# Side-chain changes in a minibinder for 7,8-dihydroneopterin aldolase

The target was 7,8-dihydroneopterin aldolase from Gammaproteobacteria, an enzyme of folate biosynthesis.

Target sequence: MDIVFVQGLKVDTVIGIYDWEKKIRQDIVLDIEMSSDIAAAAETDHIDQALNYKNVCKRVASFVRESKFELVETLAERICQIILNEFNVHWVKLKLNKGEAITGAEGVGVIIERSKS

Starting binder, a helical miniprotein of 88 residues: QSELERLREEMREALELVEEMLENSTYDEFIEALQRDKKFRRMLQFAMNDYVSSGGDLSGYEEYDEELKRLIVEMMEAYIEMVRRAQQ

This is the structural model for those sequences.
């Protein structure tokens, strides 16, 4: 399975269960892997034949920026569903990094994987 | 050790700021400070996550020295008081 990836997509959002978290904006970092037919795109060398990851990033960033979820799990699930439902993507793996919230860790977050049924 | 020492120093600085703001600032000014100061925000989040996860009892956190444990608890007590006053 060929994969197109986006690494390090940083977006500010409102996320968390604590009162102060609901009142500020915090950065999260997304790593996204998506199924793609790279061979088909390479055959014509035309951008119209490739998964337009730029539009995926714009759509995801817009959604995340306007989100106010309490749980990173909810935000991550919604992002995957947007990608699967609105783009020609049949499989997605998403890593959502909320940052350094635990001593000794460089990042804390979730990794989820979803496919079209 | 130097990572623990760094964390302790940053937590001490954050606690001093919370305590100063508890005495001298409104809750809105405190929120504005959290928005502007990423280090302060991270330290508050670290303290809250550990405090909530432990139920306020950090004795099981063997990687922390006693001073860091105390700073976390004091930070949370100051934060809780700040919120309580804002709700008056």
């Amino acid at each position: 399975m060929d994969i197109v990836f986006v690494q390090g997509l940083k977006v500010d959002t409102v996320i968390g269960i604590y009162d102060w978290e609901k009142k500020i904006r915090q950065d999260i970092v997304l790593d996204i892997e998506m199924s793609s037919d790279i061979a088909a795109a390479a055959e014509t060398d035309h951008i119209d034949q490739a998964l337009n990851y730029k539009n995926v990033c714009k759509r995801v960033a817009s959604f995340v920026r306007e989100s106010k979820f309490e749980l990173v799990e909810t935000l991550a699930e919604r992002i995957c569903q947007i990608i699967l439902n609105e783009f020609n993507v049949h499989w997605v793996k998403l890593k959502l990094n909320k940052g350094e919230a635990i001593t000794g860790a460089e990042g804390v977050g979730v990794i989820i994987e979803r496919s079209k049924s | 050790q130097s990572e623990l020492e760094r964390l302790r120093e940053e937590m001490r600085e954050a606690l001093e700021l919370v305590e100063e703001m508890l005495e001298n600032s409104t809750y809105d000014e405190f929120i504005e400070a959290l928005q502007r100061d990423k280090k302060f925000r991270r330290m508050l989040q670290f303290a809250m996550n550990d405090y909530v996860s432990s139920g306020g009892d950090l004795s099981g956190y063997e990687e922390y020295d006693e001073e860091l444990k105390r700073l976390i608890v004091e930070m949370m007590e100051a934060y809780i008081e700040m919120v309580r006053r804002a709700q008056q």

The site was formed mainly by two stretches of the target. One ran from Tyr18 to Gln26 and included a helical segment bearing Asp19, Trp20, Glu21 and Lys23. The other ran from Lys98 into a loop comprising Glu100, Ala101, Ile102 and Thr103. The binder faced them chiefly with its second and third helices.

All structures and binding outcomes here were computed, and none was measured. Each mutant was compared with its parent, the best design up to that point.

Mutant 1. Gln45Met changed a residue in the binder's third helix that lay against target Trp20 and Ala101 and hydrogen-bonded to Glu21. Predicted binding was stronger, and the change was carried forward. Methionine gave up the hydrogen bond but still touched all three residues and also reached target Tyr18, while binder Asn49 gained contact with target Ile102. A long, flexible, nonpolar side chain probably suited these partly aromatic surroundings better than an amide did.

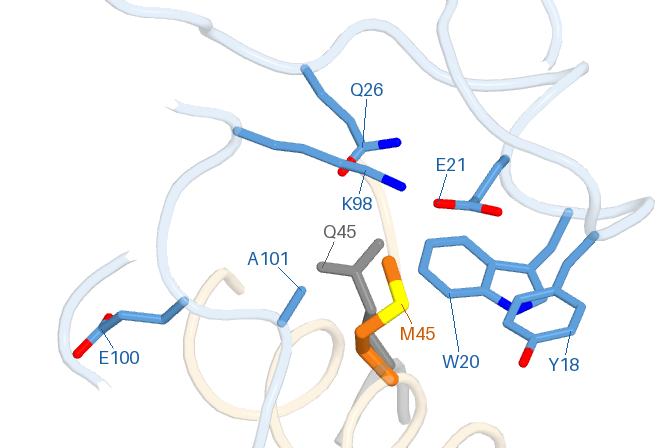
Gln45Met among target residues including Tyr18, Trp20, Glu21 and Ala101, with the old side chain in gray, the new one in orange and the target's residues in blue. In every panel, a dashed line is a polar contact in that particular model; the text counts only contacts that most of the models share.

Mutant 2. Tyr27Val replaced a second-helix tyrosine that hydrogen-bonded to target Asp19 and rested against Lys23. The mutant came out behind in the prediction and was dropped. Valine made no lasting contact with the target, and the binder settled in a different orientation. This short, branched side chain may have been unable to reach across the gap, or may have supported the helix less well.

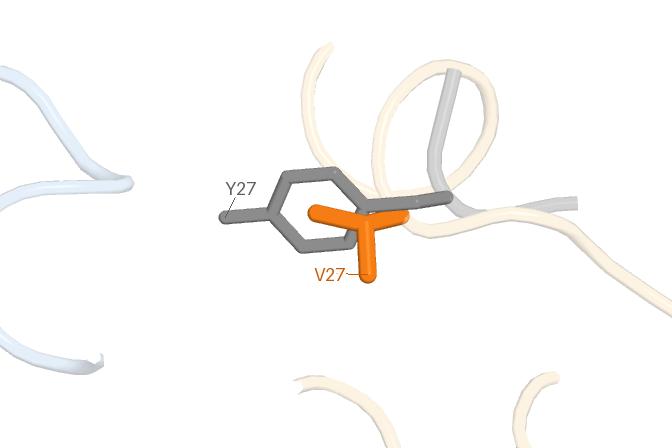
Tyr27Val, with the parent binder superposed on the mutant's pose and no target residue near enough to draw.

Mutant 3. In the second helix, Gln35Lys altered a residue that touched target Ile24 and hydrogen-bonded to the backbone of Arg25. Predicted affinity was lower, so glutamine stayed. Lysine preserved the contact with Ile24 but lost the backbone bond. The likely explanation is that a neutral amide, able both to donate and to accept hydrogen bonds, matched that piece of backbone better than a longer, charged side chain.

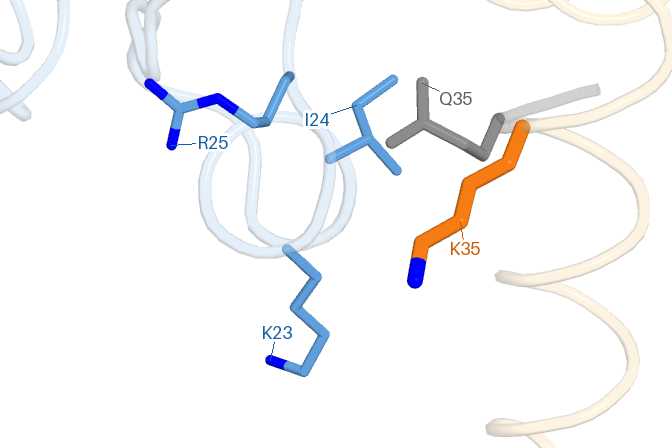
Gln35Lys beside target Lys23, Ile24 and Arg25.

Mutant 4. Met48His exchanged a third-helix methionine that lay against target Tyr18 and Trp20. The modelled interface improved, and His48 joined Met45 in the parent. Histidine stayed against Tyr18 and formed a hydrogen bond to Trp20, although binder Met45 no longer reached Tyr18. Tryptophan is mostly nonpolar but has a ring NH that can donate a hydrogen bond. A compact ring offering both a flat surface and a polar partner plausibly accounted for the gain.

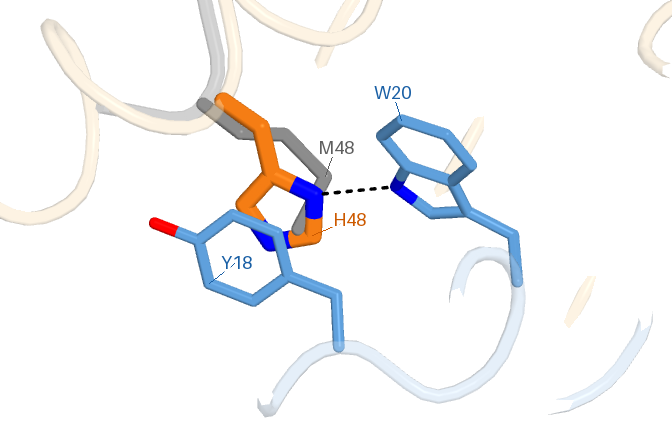
Met48His with target Tyr18 and Trp20.

Mutant 5. Arg42Tyr/Met45Val changed two residues of the third helix. Arg42 had formed a salt bridge with target Glu100, and Met45 had touched target Trp20, Glu21 and Ala101. Predicted binding was far weaker, and neither change was kept. Tyr42 lay against target Gly99 and Glu100 without pairing charges, while Val45 touched only Tyr18 and Trp20. Binder Phe46 also lost contact with target Glu100, Ala101 and Thr103. A looser hold on that loop was a likely cause, but the cost could not be divided between the two changes.

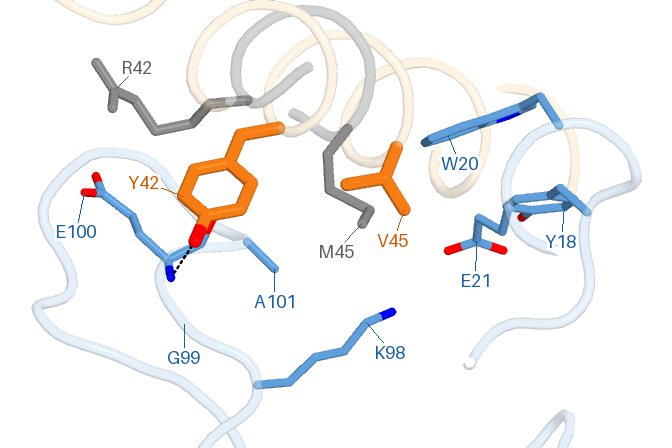
Arg42Tyr/Met45Val among target residues including Tyr18, Trp20, Glu21, Gly99, Glu100 and Ala101.

Mutant 6. Arg42His/Leu44Trp replaced the same salt-bridging arginine along with a third-helix leucine that rested on target Trp20. This pair came out behind the parent in the prediction and was set aside. His42 touched target Glu100 and made a hydrogen bond in place of the salt bridge, and Trp44 remained on Trp20. Nearby, binder His48 gained packing against Trp20 as binder Arg41 lost it, while binder Met45 and Phe46 parted from target Glu21 and Glu100, respectively. The missing charge pair, crowding by the larger ring, or both could have been responsible.

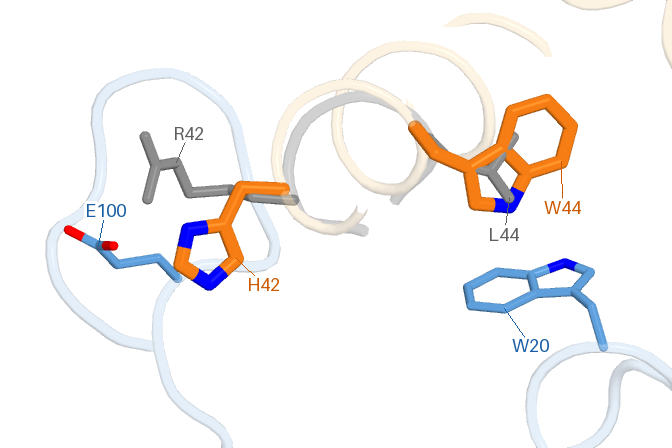
Arg42His/Leu44Trp with target Trp20 and Glu100.

Mutant 7. Tyr27Leu returned to the tyrosine that hydrogen-bonded to target Asp19 and leaned on Lys23. Predicted affinity was essentially unchanged, and the parent kept its tyrosine. Leucine only grazed Lys23 and made no bond to Asp19, so that bond was apparently dispensable. The earlier cost of valine therefore more likely arose from its shape or its lower preference for helices than from the absence of the tyrosine hydroxyl.

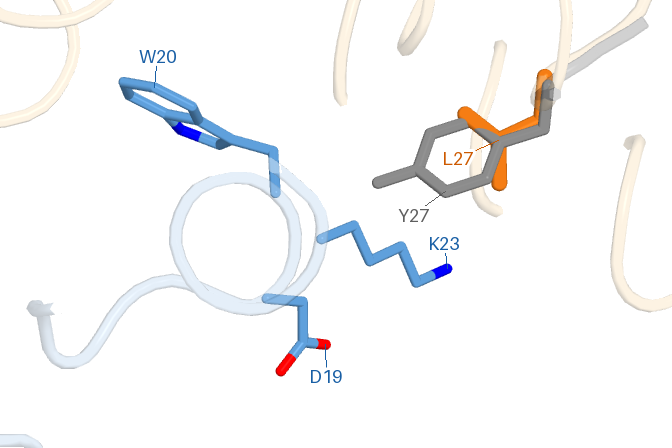
Tyr27Leu near target Asp19, Trp20 and Lys23.

Mutant 8. Asn49Met changed a third-helix residue that touched target Tyr18 and Ile102 and hydrogen-bonded to both Tyr18 and the backbone of Ala101. The modelled interface deteriorated, and asparagine was retained. Methionine still touched Tyr18 and Ile102 but made neither bond. Binder Met45 traded target Ala101 for Tyr18, binder Phe46 lost target Glu100 and Ala101, and binder Met43 picked up target Thr103. Nonpolar contact seemed a poor substitute for an amide that tied the two stretches of the site together.

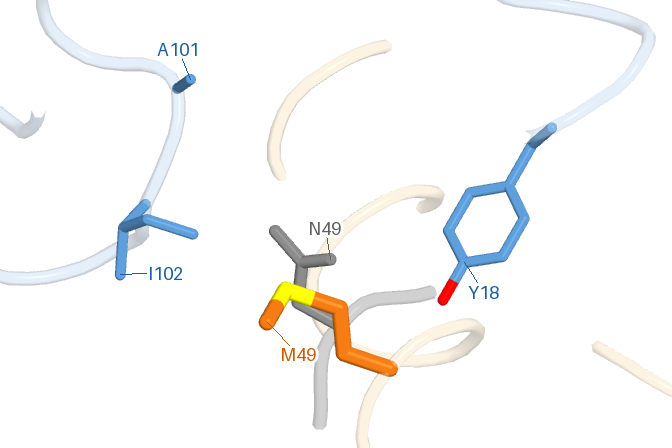
Asn49Met with target Tyr18, Ala101 and Ile102.

Mutant 9. Gln35Phe put an aromatic ring in place of the glutamine that met target Ile24 and the backbone of Arg25. The mutant fell far behind in the prediction and was discarded. The binder could not be placed reliably on the target, so no new contacts could be read. Phenylalanine's side chain cannot form the backbone hydrogen bond, and its rigid bulk may also have fitted poorly, though this remained conjecture.

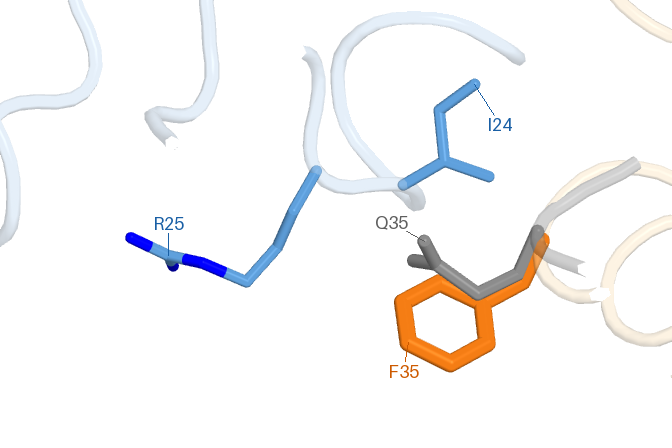
Gln35Phe with target Ile24 and Arg25.

Mutant 10. Lys38Ile/His48Val combined two changes in the third helix. Lys38 had only brushed target Asp27, whereas His48 had lain against target Tyr18 and hydrogen-bonded to Trp20. Predicted affinity was much lower, and the parent stood. Ile38 had no persistent target contact, and Val48 touched Tyr18 alone. That tyrosine also lost its hydrogen bond with binder Asn49 and its contact with binder Val52, while binder Leu7 gained contact with target Thr103. The disturbance around Tyr18 suggested position 48, but a contribution from position 38 could not be excluded.

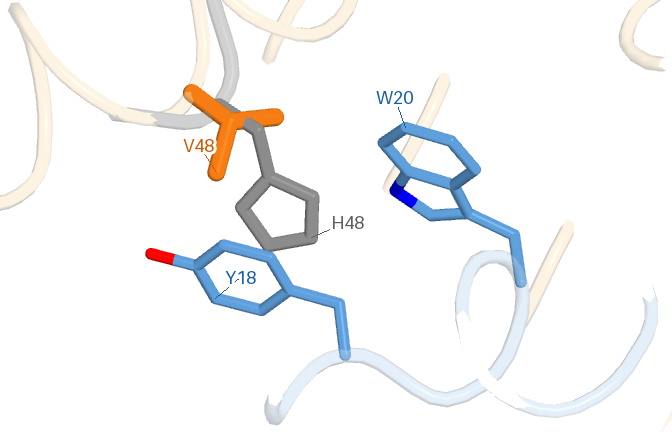
The His48Val change beside target Tyr18 and Trp20.

Mutant 11. Leu34Val/Phe46Tyr involved both halves of the site. Leu34, in the second helix, had rested on target Trp20, and Phe46, in the third, had lain along the target loop from Glu100 to Thr103. The pair came out ahead in the prediction, and both changes entered the parent alongside Met45 and His48. Val34 touched target Ile24 as well as Trp20, while Tyr46 covered the same loop residues as phenylalanine, with no new hydrogen bond to the target. A snugger nonpolar fit at 34 or a more polar ring edge at 46 might have helped, but neither change was tested alone.

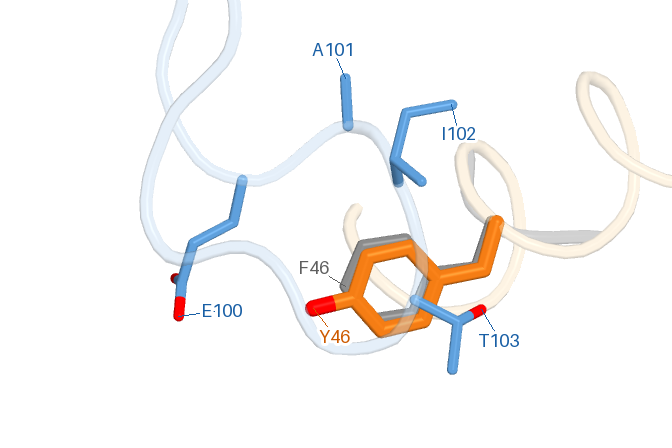
The Phe46Tyr change beside target Glu100, Ala101, Ile102 and Thr103.

Mutant 12. Val34Lys replaced the valine that now sat against target Trp20 and Ile24. Predicted binding became much weaker, so valine remained. No trustworthy arrangement of the complex emerged to show what lysine touched. A reasonable inference is that this nonpolar patch, which had accommodated both leucine and valine, could not repay the cost of drawing a charged group out of water.

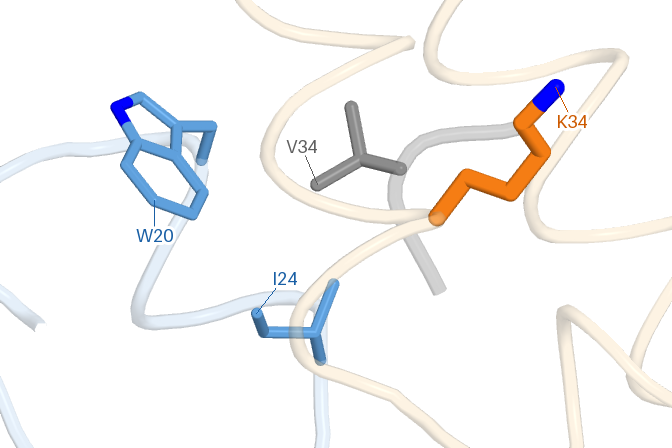
Val34Lys with target Trp20 and Ile24.

Mutant 13. Arg6Glu/His48Ile changed a first-helix arginine with no regular target contact, together with the histidine that engaged target Tyr18 and Trp20. The modelled interface deteriorated sharply, and both changes were dropped. Glu6 likewise stayed clear of the target. Ile48 touched both aromatic residues but lacked the hydrogen bond to Trp20, and a new bond between binder Asp50 and target Thr103 evidently did not compensate. Losing histidine was the more obvious suspect, although the charge reversal at position 6 may also have mattered.

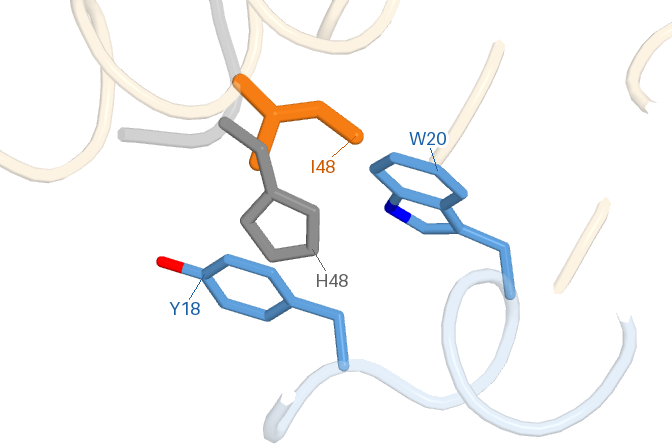
The His48Ile change beside target Tyr18 and Trp20.

Mutant 14. His48Leu altered only the histidine that lay on target Tyr18 and hydrogen-bonded to Trp20. Predicted affinity was far lower, and histidine stayed. Leucine touched both residues, and binder Met45 regained contact with Tyr18, but the hydrogen bond was gone. Here the loss belonged to position 48 alone. Because leucine sits comfortably in helices, the result pointed to histidine's polar bond, and perhaps its flat shape, as what the nonpolar replacements lacked.

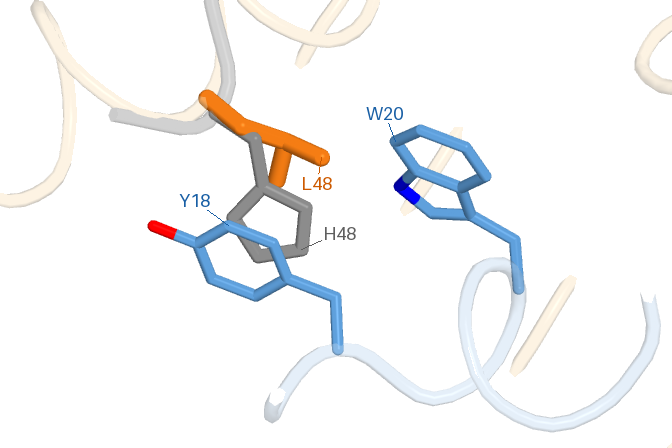
His48Leu with target Tyr18 and Trp20.

Mutant 15. Glu19Arg reversed the charge of a residue in the binder's first helix that had no sustained contact with the target. The mutant came out about level with the parent in the prediction and was not adopted. Arginine found no steady partner on the target either, so this position probably lay too far from the interface for its charge to matter.

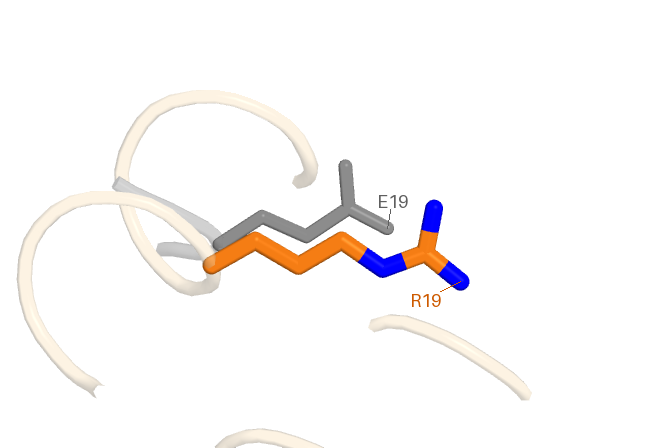
Glu19Arg on the binder, with no target residue close enough to be shown.

Mutant 16. Asn49Ile replaced the asparagine that hydrogen-bonded to target Tyr18 and the Ala101 backbone while also touching Ile102. Predicted binding was weaker, leaving the parent as it was. Isoleucine lay against Tyr18 and Ala101 without bonding to either. Target Tyr18 gained contact with binder Met45 but lost it with Val52, and binder Tyr46 no longer reached target Glu100. As with methionine at this position, the missing hydrogen bonds offered the simplest explanation.

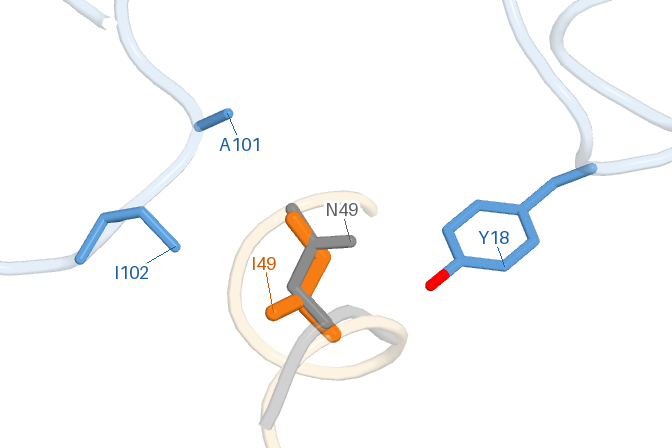
Asn49Ile with target Tyr18, Ala101 and Ile102.

Mutant 17. His48Met/Asn49His changed two neighbours that between them hydrogen-bonded to target Trp20, Tyr18 and the backbone of Ala101. In the prediction this mutant came out far behind, and it was not kept. Met48 rested against Tyr18 and Trp20, His49 touched only Ile102, and none of those bonds survived. Histidine apparently could not do the same job from the next position along the helix. Methionine had already proved less favorable at 48, but the separate effect of His49 was unknown.

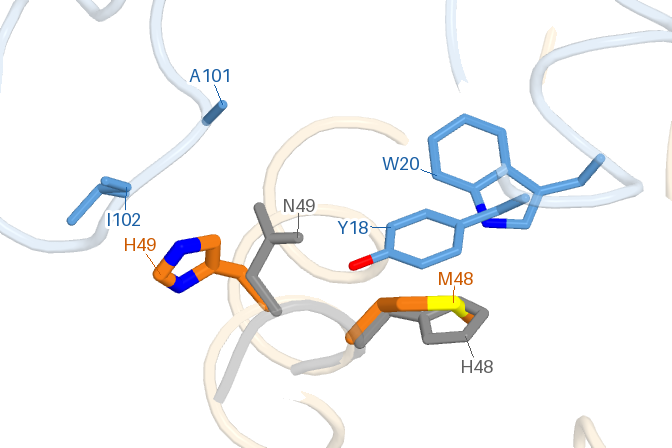
His48Met/Asn49His with target Tyr18, Trp20, Ala101 and Ile102.

The best design overall was mutant 11, which carried Leu34Val/Gln45Met/Phe46Tyr/Met48His relative to the start. Its predicted binding was far stronger than that of the starting design, and its interface was modelled with confidence.

Final sequence: QSELERLREEMREALELVEEMLENSTYDEFIEAVQRDKKFRRMLMYAHNDYVSSGGDLSGYEEYDEELKRLIVEMMEAYIEMVRRAQQ

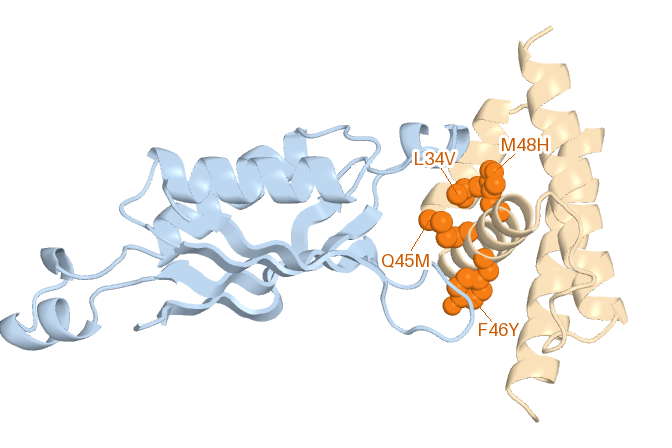
The whole final complex, with the target in pale blue, the binder in pale orange and the side chains that differ from the start as orange spheres.

Taken together, the predictions favored a binder that surrounded target Trp20 with mostly nonpolar surface. Binder Ile31, Val34, Arg41, Leu44, Met45 and Tyr79 all lay against it. Position 45 did best with long, flexible methionine, and position 34 with an aliphatic side chain, where valine also reached target Ile24. Along the target's Glu100 to Thr103 loop, the favored design placed an aromatic ring at 46 and a salt-bridging arginine at 42, although those positions were only ever changed together with others.

The predictions also favored compact polar side chains wherever the target offered a well-placed hydrogen-bond partner: binder His48 for Trp20, binder Asn49 for Tyr18 and the Ala101 backbone, and binder Gln35 for the Arg25 backbone. They disfavored nonpolar replacements at 48 or 49, even beside aromatic target residues, as well as lysine at 34, lysine or phenylalanine at 35, and valine at 27. Leucine at 27 and a charge reversal at binder position 19 made little predicted difference.